# Mutations in a nanobody designed against a Treponema type I restriction endonuclease subunit S

The surface covered by the nanobody combined hydrophobic side chains on strands with neighbouring loops rich in charged and polar residues. It belonged to subunit S, the DNA specificity subunit, of a type I restriction endonuclease from Treponema.

Target sequence: MTKDKEKNTAFEDIATINSGKRPENMQEGSFPLVGAGSVMGYISSYNYDDKTLVIGRVGTHGKVQRFNCKCWCSDNTLTIKSNFYEYSYFILKNIDYGLLNRGSTQPLITQTDIKNIPIFFEETEVKNFEKSASKLMNVYDLNRKELEKLAQLKQLIVSQIARQRKDNF

Starting nanobody sequence: QVQLVESGGGLVQAGGSLRLSCAASGFDVGLYRMYWYRQAPGKEREWVAAIEPGSGSTEYADSVKGRFTISRDNAKNTVYLQMNSLKPEDTAVYYCYVELDRIYWGQGTQVTVSA

Co-folded model of the target and the binder:
Amino acid sequence: MTKDKEKNTAFEDIATINSGKRPENMQEGSFPLVGAGSVMGYISSYNYDDKTLVIGRVGTHGKVQRFNCKCWCSDNTLTIKSNFYEYSYFILKNIDYGLLNRGSTQPLITQTDIKNIPIFFEETEVKNFEKSASKLMNVYDLNRKELEKLAQLKQLIVSQIARQRKDNF
Amino acid sequence: QVQLVESGGGLVQAGGSLRLSCAASGFDVGLYRMYWYRQAPGKEREWVAAIEPGSGSTEYADSVKGRFTISRDNAKNTVYLQMNSLKPEDTAVYYCYVELDRIYWGQGTQVTVSA
Repeated sequence: MTKDKEKNTAFEDIATINSGKRPENMQEGSFPLVGAGSVMGYISSYNYDDKTLVIGRVGTHGKVQRFNCKCWCSDNTLTIKSNFYEYSYFILKNIDYGLLNRGSTQPLITQTDIKNIPIFFEETEVKNFEKSASKLMNVYDLNRKELEKLAQLKQLIVSQIARQRKDNF
Repeated sequence: QVQLVESGGGLVQAGGSLRLSCAASGFDVGLYRMYWYRQAPGKEREWVAAIEPGSGSTEYADSVKGRFTISRDNAKNTVYLQMNSLKPEDTAVYYCYVELDRIYWGQGTQVTVSA
């Protein structure tokens, strides 16, 4: 899609970029606490409840997390919302971090760094990409959810085995 | 692997000072936002201070602004909380905190401020 196409605008023209926030409290609950590279735990409050892309401000460059649920994005994250969710995911996955960290020993990515990413945008082409990519990524997301359920079941089985050994002694 | 060890707590009279230390291992404190939290008896854990990676910009809870200072020493991989003008309401267990692959807390250090 964007191969060999001239970049004609900035990412902020098609996406809204924000920083996450420090949780107000750390009470355990049901909503994912989203950190720079992974879900860190589950807490009782949320600050996002719709389709959101999440990248780390620190540490784990290159990882782009996908959410469409109530979750809390921490102050170590940048959040991206767009009507072109899959196109935005593609843009974020292909960031050249070497070009963003000009001469700095600081691994920090800013909102401005993301907003200013040069992109190609033409409405018809990007809408066609979005439609096609959505179909593929729906399958990808379902498979990822199934892997998460399997990991949780594995942990429950391990815990039950440990409890049985404790009960037998 | 990842470990946070707080020290420097103790008993101090109101108006006094303490410096808490959080010695970290398994990651570089300069690359992550580092936090202090505290928990008074019967209360929920509350945020106290944070320091940003890189720039070292700091942020404080309103109850401690102007009295507490968070800092770090990258060479010692240690985060500090300088607590001045201590009040009895500052009595709590103080915890170091970081978000990496998951949440990590230290074991905590007790600070007791007597009237």

On the target, the strands carried L33 and M40, while the loops included R22 to Q27 and S74 to N76. Numbering is sequential along each chain and follows no antibody scheme. All structures and binding outcomes were computed, and none came from measurement.

## 1. D to W at position 101

In terms of predicted binding, D to W at position 101, in CDR3, made the nanobody inferior to the starting design. The backbone of D101 had formed a hydrogen bond with target S38, whereas the variant could not be placed reliably on the target. A bulky indole may have disturbed the loop that presented this backbone. The starting design was kept.

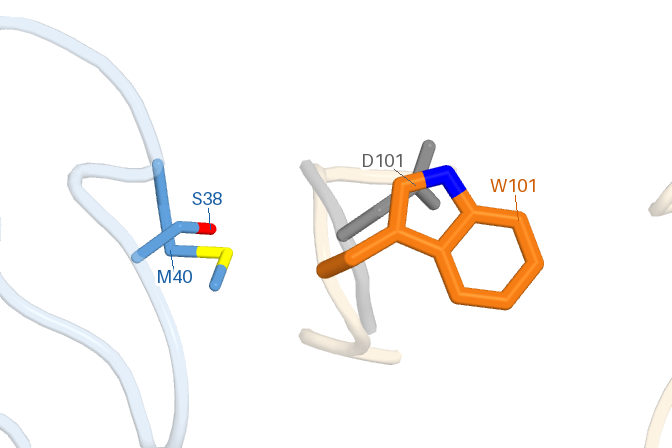
D to W at position 101, laid onto the earlier pose, with the old side chain in gray, the new one in orange, and target S38 and M40 in blue. Throughout, dashed lines are the polar contacts of just the one model drawn; a bond that most other predictions lack is treated as absent in the text.

## 2. L to E at position 31

L to E at position 31, in CDR1, appeared to have little effect on predicted binding. The leucine had rested against target P107, while the glutamate only grazed target V58, T105 and Q106. This suggested that the hydrophobic contact contributed little. The mutation was not retained in this trial.

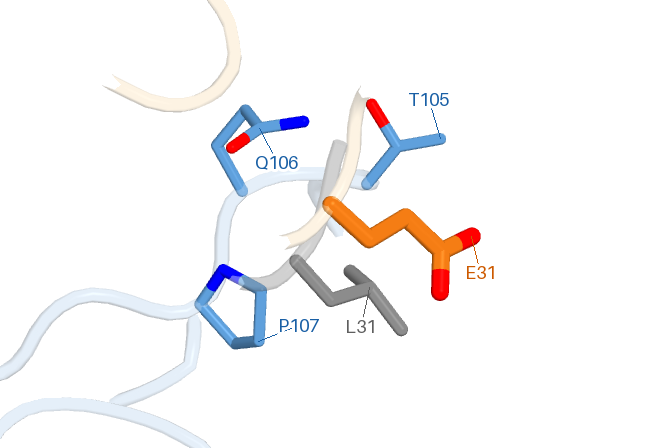
L to E at position 31, with target T105, Q106 and P107.

## 3. I to M at position 103

Once I to M at position 103 was introduced into CDR3, the nanobody was predicted to bind more tightly. The isoleucine had packed against target L33, and the methionine reached both L33 and M40. Its longer, flexible side chain plausibly fitted this hydrophobic patch better.

Elsewhere, binder R45 and W47 gained backbone-to-backbone hydrogen bonds with target M26 and E24, respectively, and binder E99 settled against target N76. This variant became the best design so far.

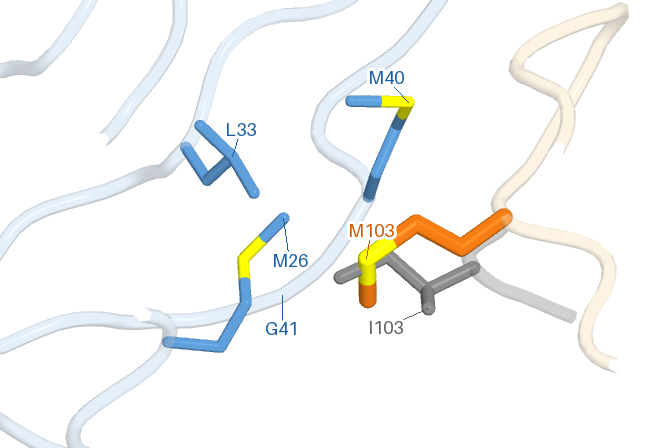
I to M at position 103, with target M26, L33, M40 and G41.

## 4. Y to F at position 32

Y to F at position 32, in CDR1, left the nanobody inferior to the best design so far in modelled binding. The tyrosine had leaned on target V58, and no dependable binding arrangement emerged with phenylalanine. Only the hydroxyl was removed, and it had no identified hydrogen bond to the target, so the contacts did not explain the loss.

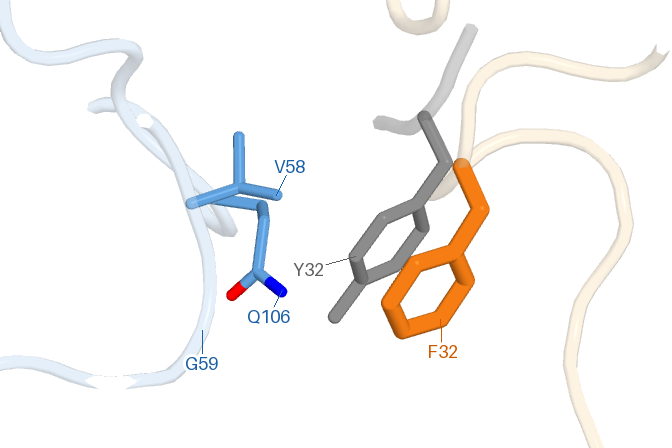
Y to F at position 32, with target V58, G59 and Q106.

## 5. E to Y at position 99

E to Y at position 99, in CDR3, appeared to impair predicted binding severely. The glutamate had hydrogen-bonded to target S74 and N76 and lain against target M40. The variant's position on the target was uncertain. A large, neutral ring probably could not replace a carboxylate that accepted hydrogen bonds at this site.

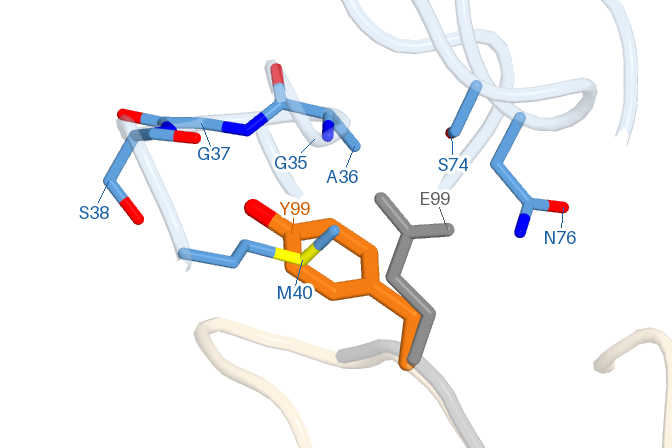
E to Y at position 99, laid onto the earlier pose, with target residues including M40, S74 and N76.

## 6. Y to G at position 35

With Y to G at position 35, in CDR1, the nanobody was expected to bind far more loosely. The tyrosine had packed against target D75 and hydrogen-bonded to target D75 and N76. The glycine variant gave no reliable complex, consistent with the removal of both ring and hydroxyl.

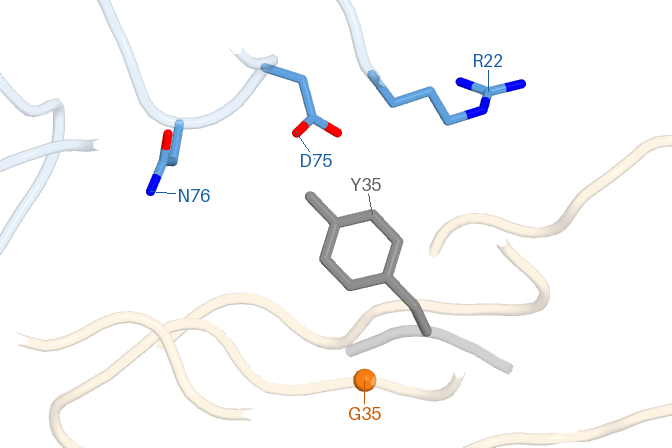
Y to G at position 35, with target R22, D75 and N76.

## 7. Y to F at position 35

In computed binding, Y to F at position 35 made the nanobody far inferior to the best design so far. Phenylalanine preserved the ring but lacked the hydroxyl for hydrogen bonding to target D75 and N76, and the variant had no well-defined placement. An aromatic ring alone therefore seemed insufficient against this polar loop.

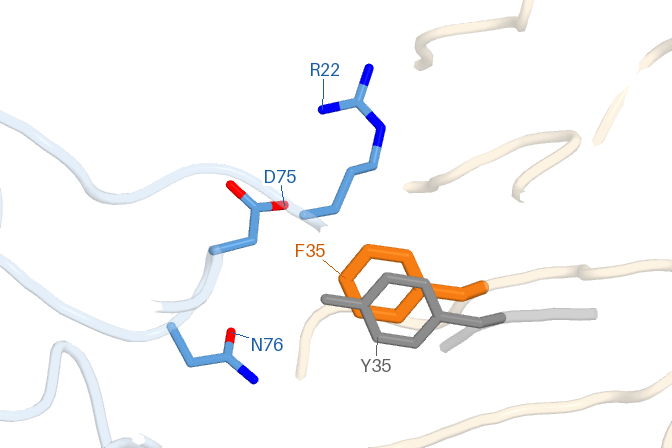
Y to F at position 35, with target R22, D75 and N76.

## 8. L to E at position 31

L to E at position 31, now made alongside binder M103, appeared to improve predicted binding. In this background the leucine had only brushed target V58, and the glutamate made no persistent contact with the target. A charged residue may have suited an exposed position better, but the contacts explained neither the gain nor the difference from trial 2. The design with E31 and M103 was carried forward.

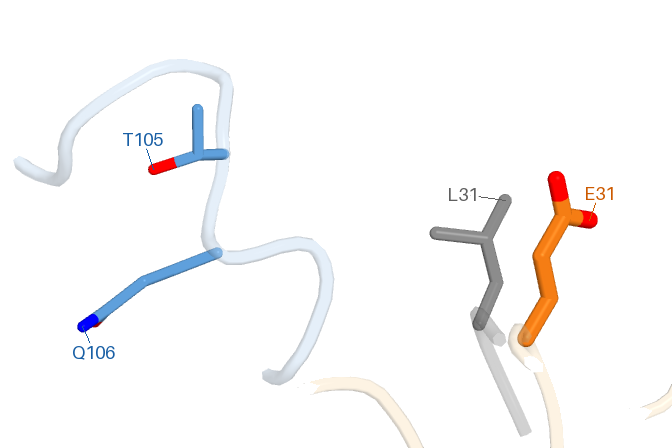
L to E at position 31, with target T105 and Q106.

## 9. D to L at position 101

Once D to L at position 101 was made, the nanobody was predicted to bind much more loosely. The backbone of D101 had still been hydrogen-bonded to target S38, and the variant could not be positioned with confidence. Leucine is much smaller than tryptophan, so bulk alone was an unlikely cause of the losses at this position.

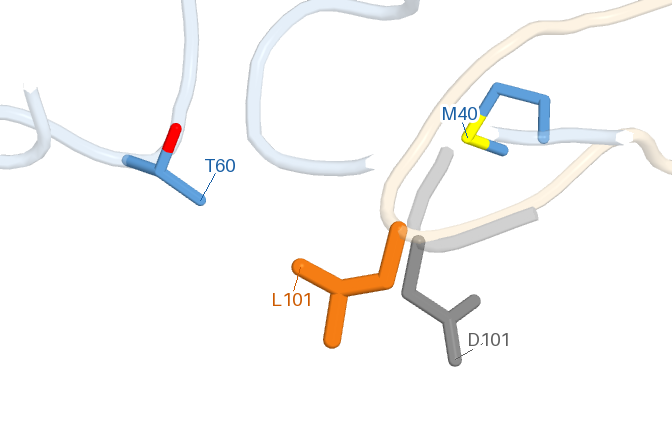
D to L at position 101, with target M40 and T60.

## 10. D to V at position 101

D to V at position 101 made the nanobody far inferior to the best design so far in predicted binding. The arrangement with a backbone hydrogen bond to target S38 again gave way to an uncertain complex. Since even a small hydrophobic residue fared poorly, the charge or polarity of aspartate may have helped to shape CDR3.

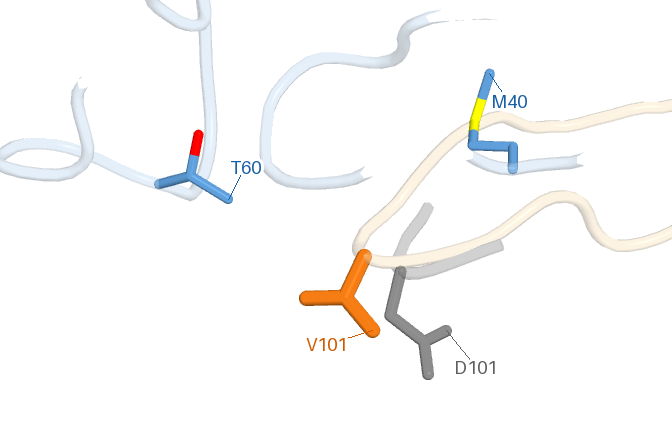
D to V at position 101, with target M40 and T60.

## 11. Y to H at position 35

Y to H at position 35 appeared to impair modelled binding greatly. The tyrosine had hydrogen-bonded to target D75 and N76, while the histidine variant found no convincing fit. Histidine can form hydrogen bonds but has a shorter reach. Together with the glycine and phenylalanine results, this suggested that the site needed a hydroxyl held at the full length of tyrosine.

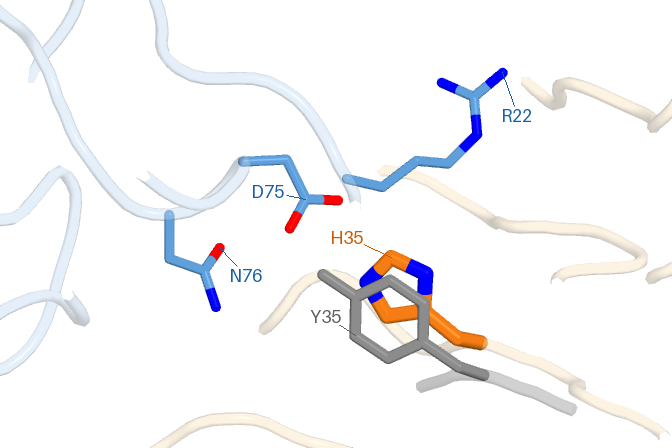
Y to H at position 35, with target R22, D75 and N76.

## 12. M to P at position 103

With M to P at position 103, the nanobody was expected to bind far more weakly. The methionine had nestled against target M26, L33 and M40, and the proline variant had no trustworthy placement. Proline was probably too short to cover this patch, and its ring may also have constrained the backbone unfavorably.

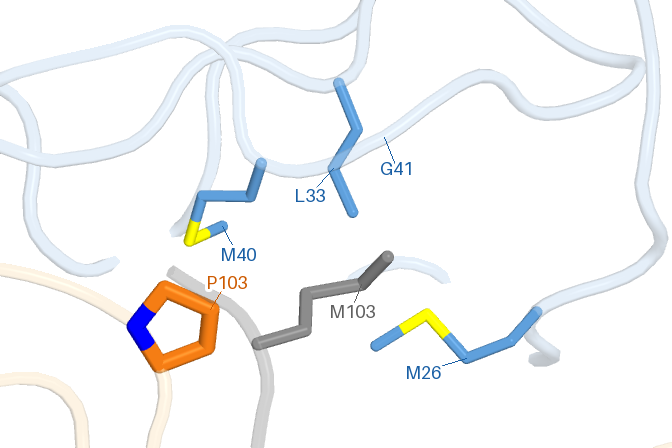
M to P at position 103, with target M26, L33, M40 and G41.

## 13. R to I at position 102

In terms of predicted binding, R to I at position 102, in CDR3, made the nanobody inferior to the best design so far. Both residues made only glancing contact with target M40. However, binder W47 lost its packing against target E24, as did binder E99 against target N76. The effect may thus have been indirect, through a shift in how the nanobody sat.

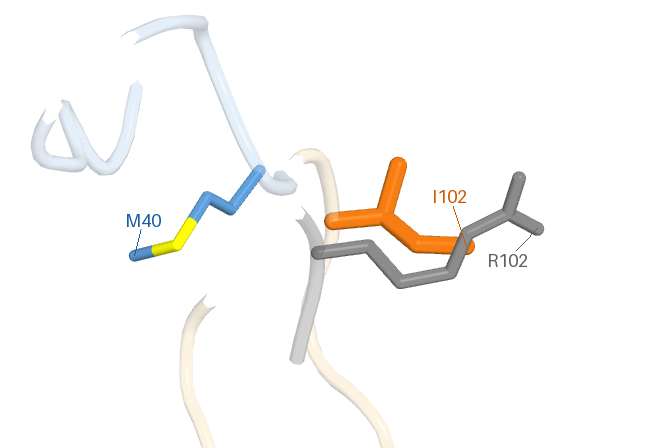
R to I at position 102, with target M40.

## 14. L to F at position 100

L to F at position 100, in CDR3, appeared to improve predicted binding greatly. Like the leucine, the phenylalanine scarcely touched target M40. Binder M103, however, gained a backbone-to-backbone hydrogen bond with target M40 and new packing against target G41 and I43.

In exchange, packing was lost between binder E44 and target Q27 and between binder E99 and target N76, along with the backbone hydrogen bond from binder D101 to target S38. The ring may have reshaped CDR3 so that it lay more closely along the target strand. The variant with E31, F100 and M103 became the best design so far.

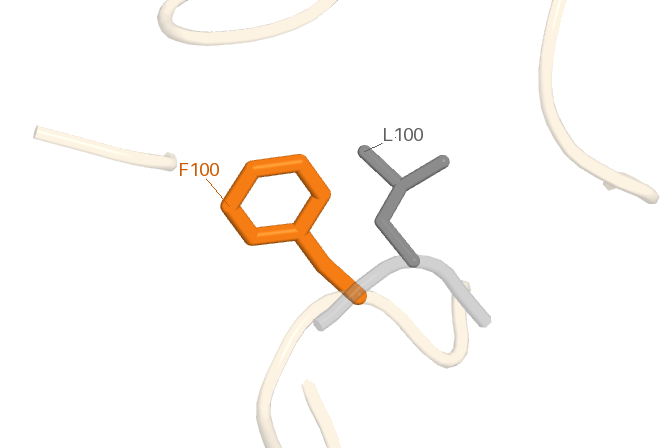
L to F at position 100, with no target residue close enough to be drawn.

## 15. E to R at position 59

Once E to R at position 59 was introduced into CDR2, the nanobody was predicted to bind far more loosely. The glutamate had formed a salt bridge with target R22, although it also lay near the negative charge of target D75. The variant yielded no reliable complex. Reversing the charge presumably turned attraction to R22 into repulsion, outweighing any benefit near D75.

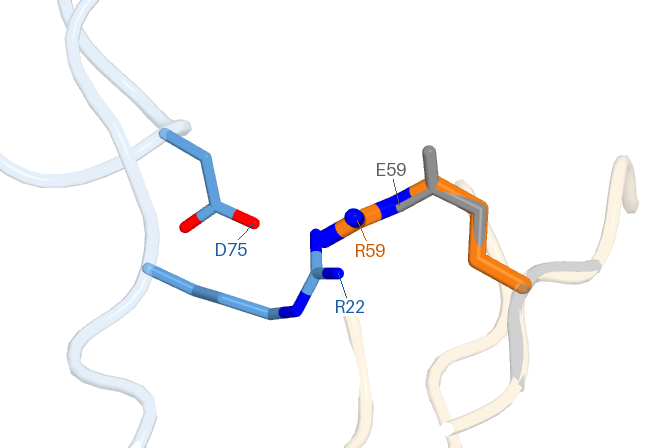
E to R at position 59, laid onto the earlier pose, with target R22 and D75.

## 16. D to W at position 101

D to W at position 101, this time beside binder F100, made the nanobody far inferior to the best design so far in computed binding. The aspartate had only skimmed target S38, V39 and M40, yet the variant could not be placed dependably. These light contacts did not explain the loss, which again hinted at a role for aspartate in loop shape.

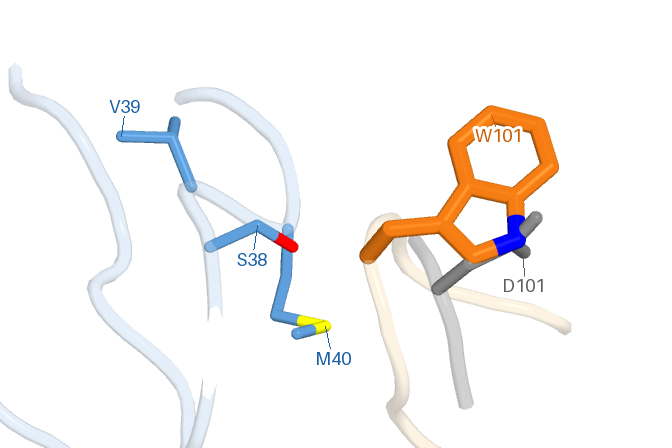
D to W at position 101, laid onto the earlier pose, with target S38, V39 and M40.

## 17. E to Y at position 52

E to Y at position 52, in CDR2, appeared to impair predicted binding. The glutamate had made marginal contact with target L108, and the tyrosine made similarly faint contact with target R22 and D75. Neither formed a firm interaction, so the cause remained unclear.

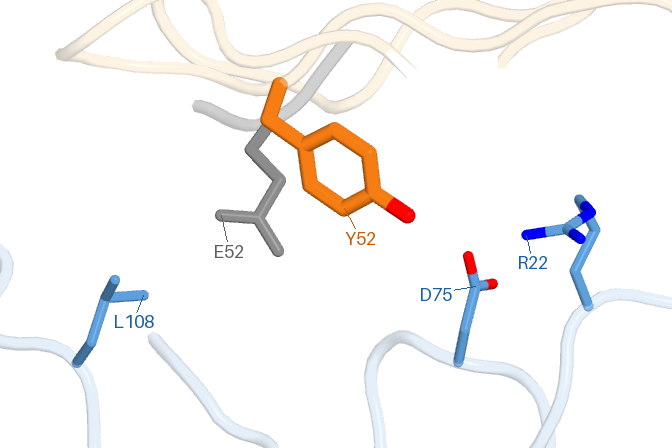
E to Y at position 52, with target R22, D75 and L108.

## 18. P to F at position 53

With P to F at position 53, in CDR2, the nanobody was expected to bind about as before. The proline had hardly reached target L108, whereas the phenylalanine packed against target V58 and L108, and binder E44 regained its packing against target Q27. The added contacts brought no clear predicted benefit, and the mutation was not kept.

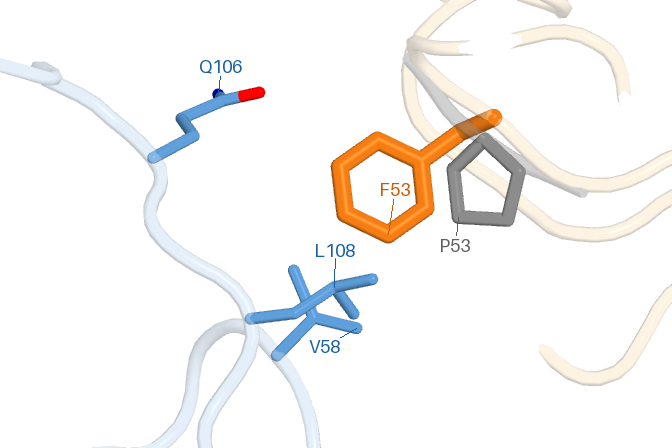
P to F at position 53, with target V58, Q106 and L108.

## Final design and target preferences

The best design overall came from trial 14 and combined L to E at position 31, L to F at position 100 and I to M at position 103. It was predicted to bind far better than the starting design, and its interface was modelled with confidence.

Final nanobody sequence: QVQLVESGGGLVQAGGSLRLSCAASGFDVGEYRMYWYRQAPGKEREWVAAIEPGSGSTEYADSVKGRFTISRDNAKNTVYLQMNSLKPEDTAVYYCYVEFDRMYWGQGTQVTVSA

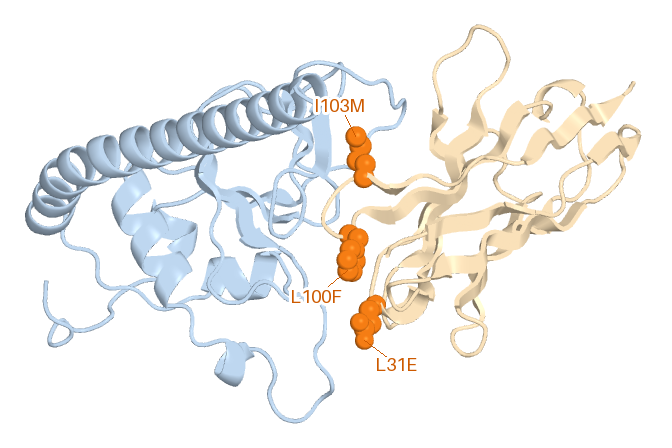
The final complex, with the target in pale blue, the binder in pale orange and the side chains that differ from the start as orange spheres.

At the target's polar loop, the predictions favored well-placed hydrogen-bonding groups: binder Y35 facing target D75 and N76, and binder E99 facing target S74 and N76. They also favored an acidic residue at binder position 59, opposite target R22. On the hydrophobic strands, they favored a long, flexible methionine at binder position 103, covering target L33, M40, G41 and I43, with apparently indirect support from binder F100.

Other contacts came from positions that were never varied. Binder R33 formed a salt bridge with target D75, binder Y37, Y97 and W105 packed around target M26, and the backbones of binder R45 and W47 paired with those of target M26 and E24.

The predictions argued against replacing binder Y35, reversing the charge at position 59, or placing tyrosine at 99, hydrophobic residues at 101 or proline at 103. Less strongly, they favored keeping binder Y32, E52 and R102.